Biochemist: The target is small ribosomal subunit protein bS6m from Asteroidea: MPGYEMALIMRVMKRSDLIEAVKRSVGAVIEQGGIVKKLENLGEKRLPYQMNVHAQKFTRGHYFVLEFDSPPNTLASLQEYLHRDVDVIKPTILNRETETREPPPCPGPYTGRYSTPEKSVRNPGKIRRDVKLDDLSK

The starting minibinder is: SSEEERSRIVLETNFEFFKEFVKEFIENGDEIAEILVEALYEVIMRQGNISPEMREEMEELYRIFQEEKEKRKRN

This is the structural model for those sequences.
């Protein structure tokens, strides 16, 4: 079963509501037949650009990264479910093809390219993480 | 068919992770472990293919988790 990494940008909200929203997102993965392996709290961050979702404007979000395994045919419905959650600003699912070695040419040589697109000089927006869950080896 | 067997393997694997997250919460009080325990409990306990033995073990672990959670929450 392939492994994936999901970046969750949650609405900034009080802790109890945030926890419930994260629980819903994690629960959706399990409900779709996935295996939840790790969740990281990256904290509240400024968005790289203003996002207009759910009829609201956002300039900040609370970032999480979820590592999970899932059947590939469930990802579209999972993305749709998360996209409809009013507390989720943006779900982004990336394939964790750890056995794939063909290097995609990233624009930056140092690259933590899990960030959203840079908008302007006043919105650097780049998110750098080195906790790629490398300790999750087989 | 094999769909049922795969579903059971997935359930058992998630149960093994549930046990690890409970242990991590008890040892460290880790907030992420707390979230994962709660999410896994809610979904696993709703699954129709959970065995009576796994259900009982889940309930016992969750009780222990809740006692530790209350102990840590006292202001």

Structural biologist: The structures and binding effects we discuss are all predicted, not measured.

Biochemist: Binder Val10, in helix 1, rests against target Met1 and Ile35. Is Val10→Asn predicted to strengthen binding?

Structural biologist: No, predicted binding gets weaker. Asparagine keeps target Ile35 and hydrogen-bonds to the backbone of target Gly33, but loses Met1. That bond may not repay the cost of drawing a polar amide out of water.

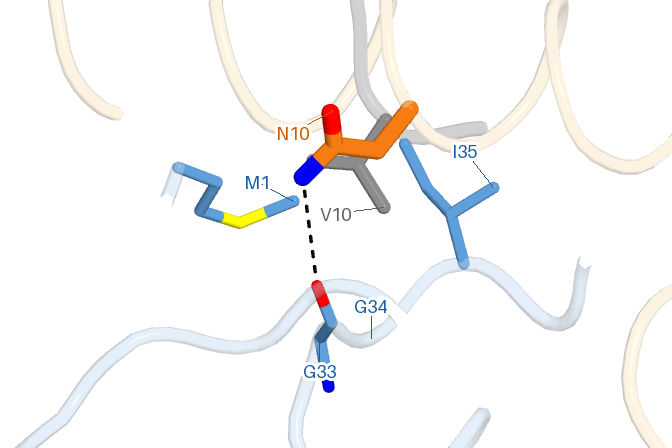
Val10→Asn beside target Met1, Gly33, Gly34 and Ile35, with the old side chain gray, the new one orange and target residues blue. These views use one predicted model apiece and draw its polar contacts as dashes; the text counts only contacts that most of the models share.

Biochemist: Binder Leu36, in helix 2, contacts target Val26 and Leu39. Your verdict on Leu36→Gly: tighter, looser or the same in the model?

Structural biologist: Much looser, as modelled. Glycine only grazes target Leu39, although binder Phe21 and Ile35 now reach it. Removing leucine probably leaves a hydrophobic gap, and glycine may also destabilize the helix.

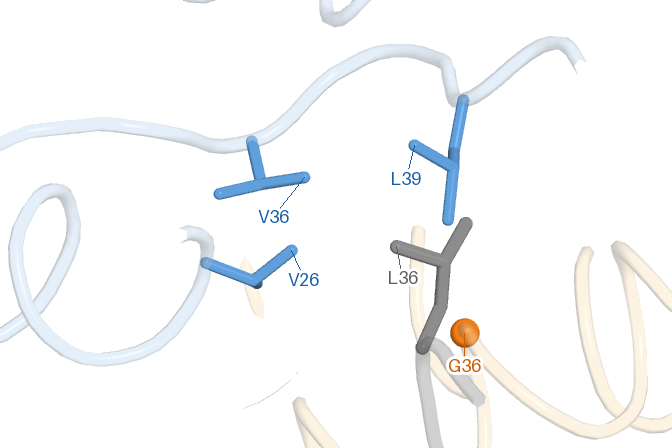
Leu36→Gly with target Val26, Val36 and Leu39.

Biochemist: Binder Ser7 makes no lasting target contact. Is the Ser7→Arg variant a stronger or weaker predicted binder?

Structural biologist: Neither; it is predicted to bind equivalently. Arginine finds no steady partner either, so serine stays.

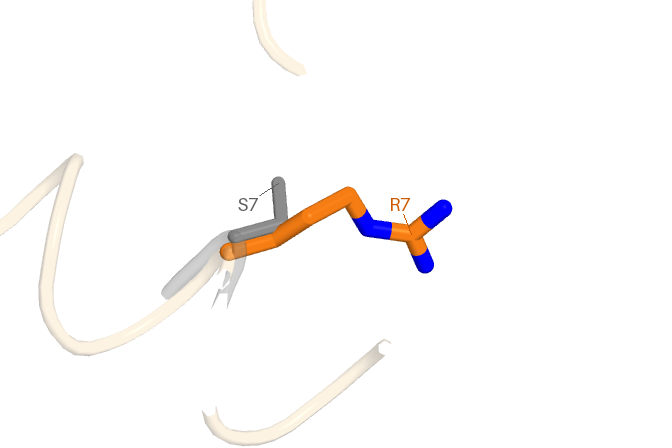
Ser7→Arg, with no target residue near enough to draw.

Biochemist: Back at binder Leu36, against target Val26 and Leu39, is Leu36→Val computed to be better, worse or the same?

Structural biologist: Worse. Valine holds target Leu39 but loses Val26, suggesting that a hydrophobic side chain here also needs leucine's length.

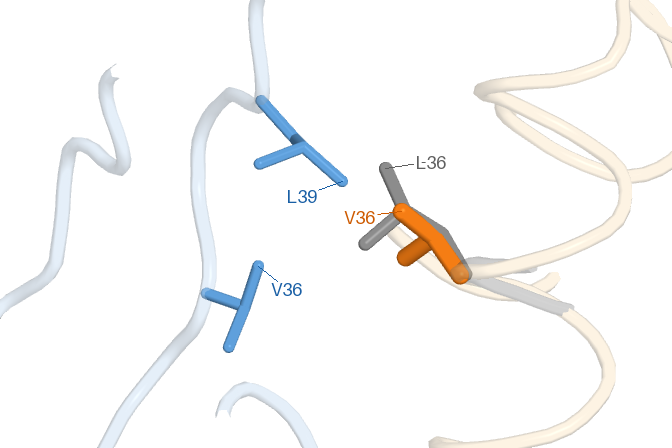
Leu36→Val with target Val36 and Leu39, the old binder overlaid on the new pose.

Biochemist: Binder Val10 touches target Met1 and Ile35, while binder Glu31 forms a salt bridge with target Arg15. Does Val10→Ile with Glu31→Ala strengthen predicted binding?

Structural biologist: No, it is predicted to get far weaker. Isoleucine keeps valine's partners, while alanine hardly reaches Arg15. The lost charge pair is a likely cause, but neither mutation is seen alone.

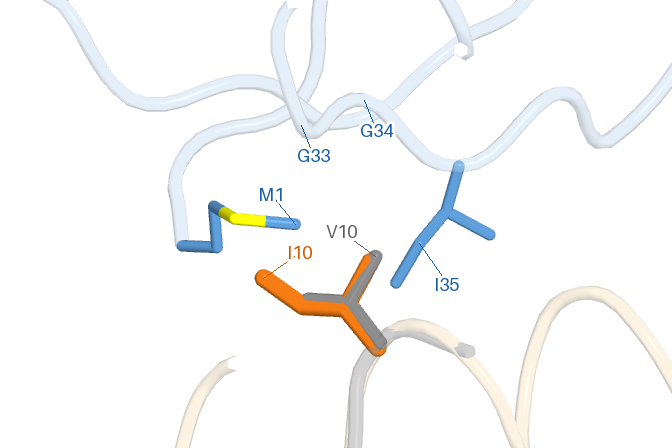
Val10→Ile with target Met1, Gly33, Gly34 and Ile35.

Biochemist: Binder Leu36 meets target Val26 and Leu39, and binder Glu38 lies against target Lys23. What is the verdict on Leu36→Glu with Glu38→Arg?

Structural biologist: Far looser predicted binding, with no reliable pose from which to read contacts. Burying a carboxylate in a hydrophobic patch and placing arginine beside lysine could both be costly.

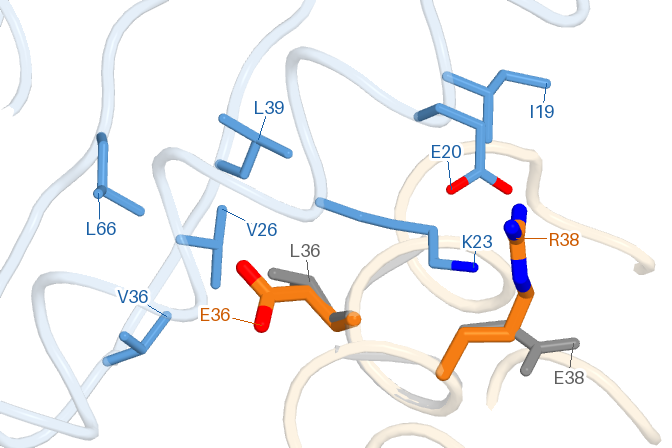
Leu36→Glu and Glu38→Arg overlaid on the earlier design's pose, with target residues including Lys23, Val26 and Leu39.

Biochemist: Binder Ala39 sits against target Lys23 and Val26, and binder Glu42 forms a salt bridge with that lysine. Do Ala39→Gly and Glu42→Asp make a stronger or weaker predicted binder?

Structural biologist: A much weaker one, by prediction. Glycine just brushes Lys23, and aspartate has no steady contact. Both shortened residues seem to fall out of reach, though their effects cannot be separated.

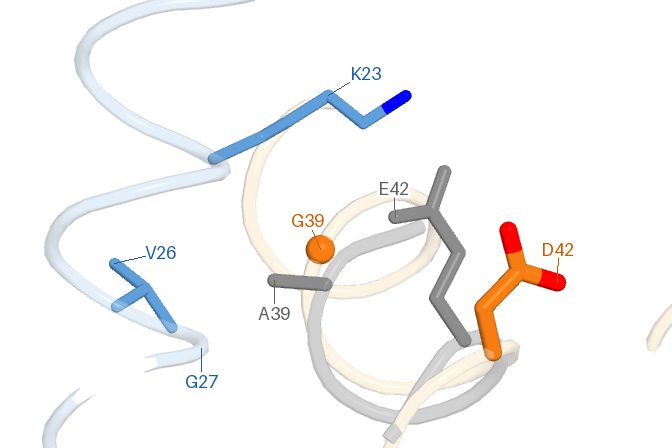
Ala39→Gly and Glu42→Asp with target Lys23, Val26 and Gly27.

Biochemist: Binder Ala39 contacts target Lys23 and Val26, and binder Gln47 skims target Ile30. Is Ala39→Gln with Gln47→Ala better, worse or the same?

Structural biologist: Far worse for computed binding. Gln39 keeps both partners, while Ala47 has none. Binder Glu42 loses its salt bridge, and binder Val43 loses target Gly27. The long glutamine may crowd this stretch, although Gln47→Ala could contribute.

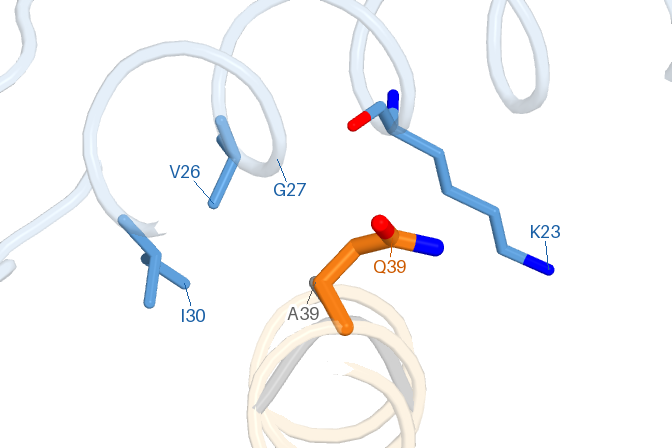
Ala39→Gln with target Lys23, Val26, Gly27 and Ile30, the old binder overlaid on the new pose.

Biochemist: Binder Leu40, in helix 2, leans on target Ile30. Does Leu40→Ile strengthen modelled binding?

Structural biologist: Yes, modelled binding strengthens, and this becomes the best design so far. Isoleucine still contacts Ile30, while binder Ala39 and Glu42 both lose target Lys23. Its branching may fit better, but the contacts do not explain the gain.

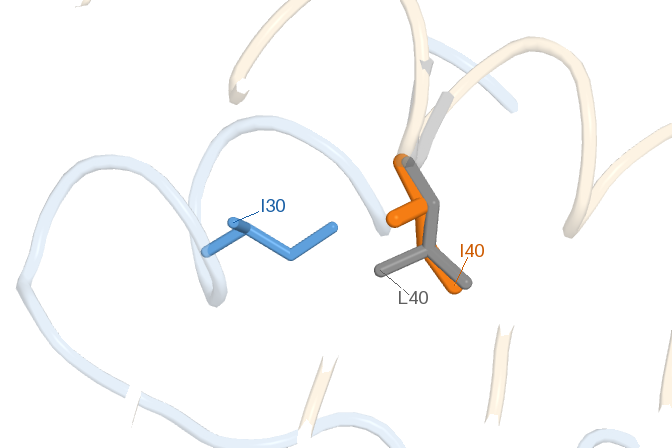
Leu40→Ile with target Ile30, the old binder overlaid on the new pose.

Biochemist: We carry Ile40 forward. Binder Phe17, in helix 1, lies against target Ile35 and Lys37. Is Phe17→Tyr predicted to be tighter, looser or the same?

Structural biologist: About the same, so phenylalanine stays. The tyrosine ring keeps both partners, and its hydroxyl apparently adds little.

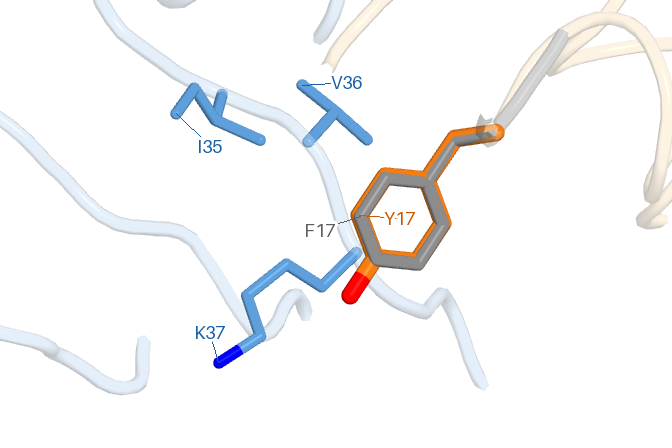
Phe17→Tyr with target Ile35, Val36 and Lys37.

Biochemist: Phe17→Glu replaces that same ring beside target Ile35 and Lys37. Should we expect a stronger or weaker binder?

Structural biologist: A weaker one is expected. Glutamate only grazes target Val36 and Lys37, forming no salt bridge. Binder Glu38 gains one with target Lys23, but that seemingly cannot replace the ring's broad nonpolar surface.

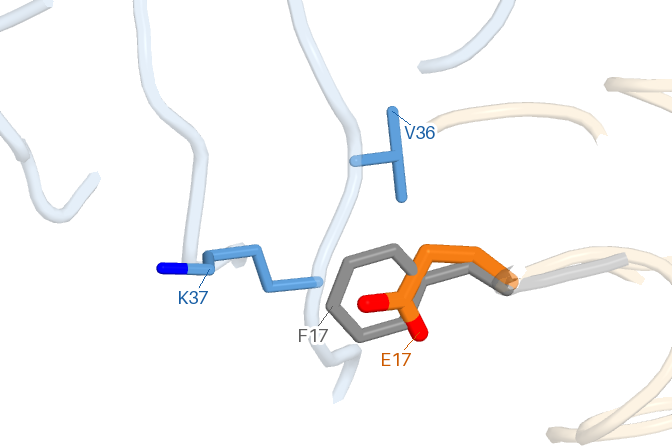
Phe17→Glu with target Val36 and Lys37, the old binder overlaid on the new pose.

Biochemist: Binder Glu31 pairs with target Arg15, while binder Glu68, in helix 3, has no steady target contact. Is Glu31→Asp with Glu68→Ile better, worse or the same?

Structural biologist: Worse in the prediction. Aspartate keeps the salt bridge and isoleucine gains no partner, so the contacts offer no explanation. Shorter reach or an exposed hydrophobic side chain might matter.

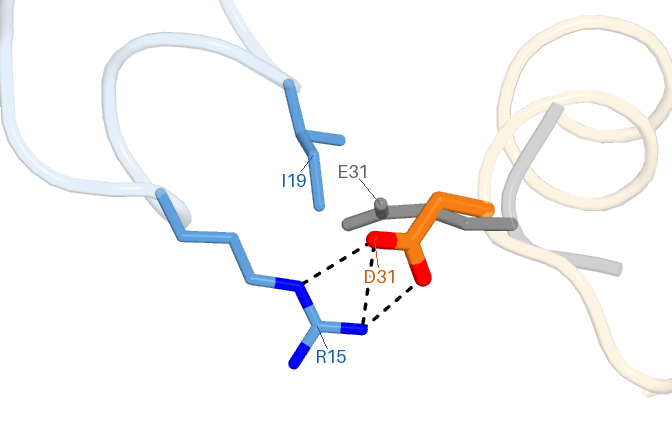
Glu31→Asp with target Arg15 and Ile19.

Biochemist: Binder Glu20 has no steady target partner, and binder Phe21 lightly touches target Val36 and Lys37. Does Glu20→Asp with Phe21→Tyr strengthen computed binding?

Structural biologist: No, computed binding weakens. Tyrosine hydrogen-bonds to the backbone of target Lys37, while aspartate remains unengaged. Burying the hydroxyl, or aspartate's poorer fit in helices, may outweigh the new bond.

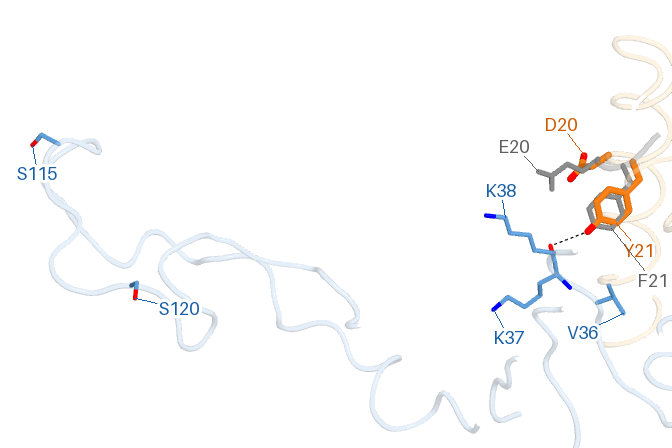
Phe21→Tyr and Glu20→Asp with target residues including Val36, Lys37 and Lys38.

Biochemist: Binder Phe17 contacts target Ile35 and Lys37, and binder Ala39 now touches only target Val26. Your verdict on Phe17→Tyr with Ala39→Thr?

Structural biologist: Tighter, as predicted, so both join Ile40 in the best design so far. Tyrosine keeps the ring's contacts, and threonine reaches target Lys23 and Val26. Binder Glu38 gains a salt bridge with Lys23, while binder Leu36 loses Val26. Since Phe17→Tyr alone is neutral, threonine probably drives the gain, perhaps by filling a small space without crowding it, though the two mutations could cooperate.

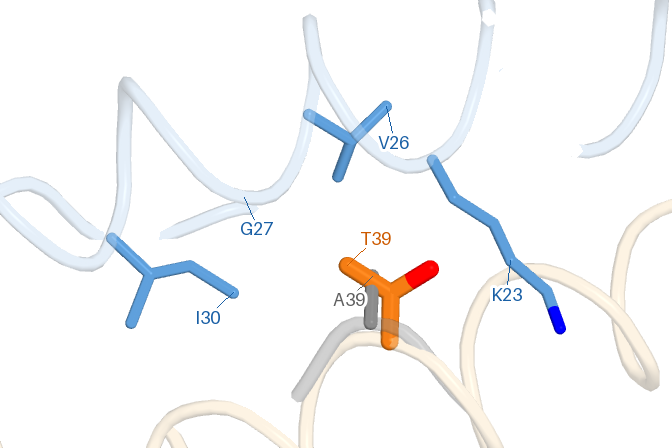
Ala39→Thr with target Lys23, Val26, Gly27 and Ile30.

Biochemist: In this design, binder Ser7 still lacks a steady target contact. Does Ser7→Arg now give a stronger or weaker predicted binder?

Structural biologist: Neither; predicted binding is equivalent, and serine stays. Arginine again seems too distant to engage the target.

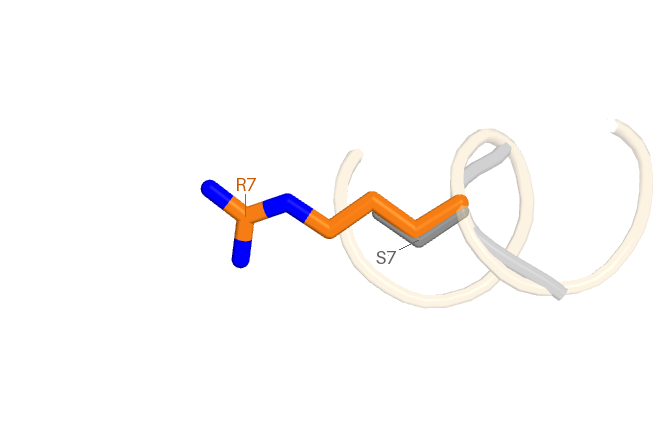
Ser7→Arg, with no target residue within drawing range.

Biochemist: Binder Val10 still touches target Met1 and Ile35. Is Val10→Ala better, worse or the same?

Structural biologist: About the same in the model, so valine remains. Alanine keeps target Ile35 and gives up Met1. That suggests Met1 is dispensable, and that asparagine's earlier problem is polarity or poor helix preference.

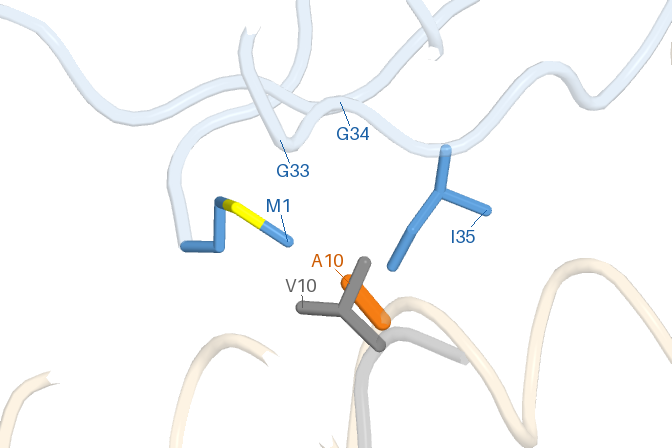
Val10→Ala with target Met1, Gly33, Gly34 and Ile35.

Biochemist: Binder Glu60, in helix 3, makes no lasting target contact. Is Glu60→Arg expected to strengthen binding?

Structural biologist: No, expected binding stays about the same, and glutamate is kept. Arginine finds no partner, so the charge reversal is probably too remote to matter.

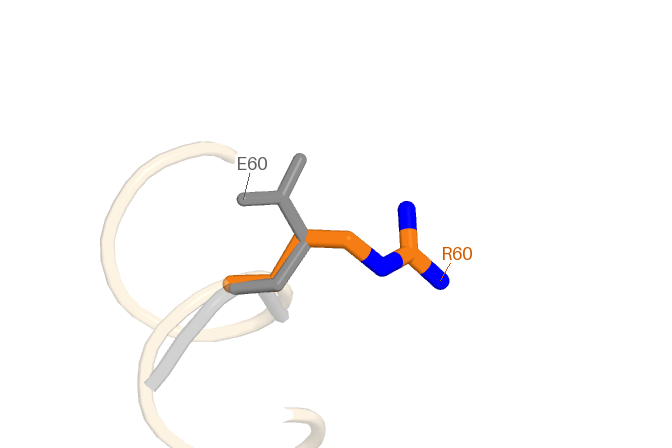
Glu60→Arg, with no target residue close enough to show.

Biochemist: Which design is best overall?

Structural biologist: The one carrying Phe17→Tyr, Ala39→Thr and Leu40→Ile, which has a confidently modelled interface and is predicted to bind far better than the start: SSEEERSRIVLETNFEYFKEFVKEFIENGDEIAEILVETIYEVIMRQGNISPEMREEMEELYRIFQEEKEKRKRN

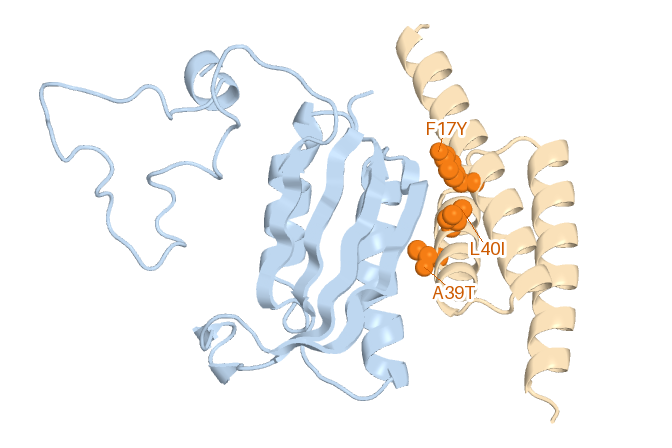
The final complex, with the target pale blue, the binder pale orange and the mutated side chains as orange spheres.

Biochemist: What does this target want from a binder?

Structural biologist: The predictions favor two helices sharing the interface. On binder helix 1, they favor a small nonpolar residue at 10 and an aromatic ring at 17, both against the target strand bearing Ile35. Binder Thr13 also meets that residue, and binder Asn14 hydrogen-bonds to the backbone of target Gly34 and Val36, though neither position is varied.

On binder helix 2, they favor leucine at 36 against target Leu39, compact threonine at 39 against target Lys23 and Val26, and isoleucine at 40 against target Ile30. The unvaried binder Ile32, Ile35 and Val43 extend this hydrophobic face. Around it, binder Glu31, Glu38 and Arg46 pair with target Arg15, Lys23 and Glu31, respectively.

The predictions argue against shrinking binder Leu36, or putting asparagine at 10 or glutamate at 17. Less certainly, because these mutations come in pairs, they disfavor glycine or glutamine at binder position 39 and replacing binder Glu31. An added hydrogen bond is no guarantee of better predicted binding.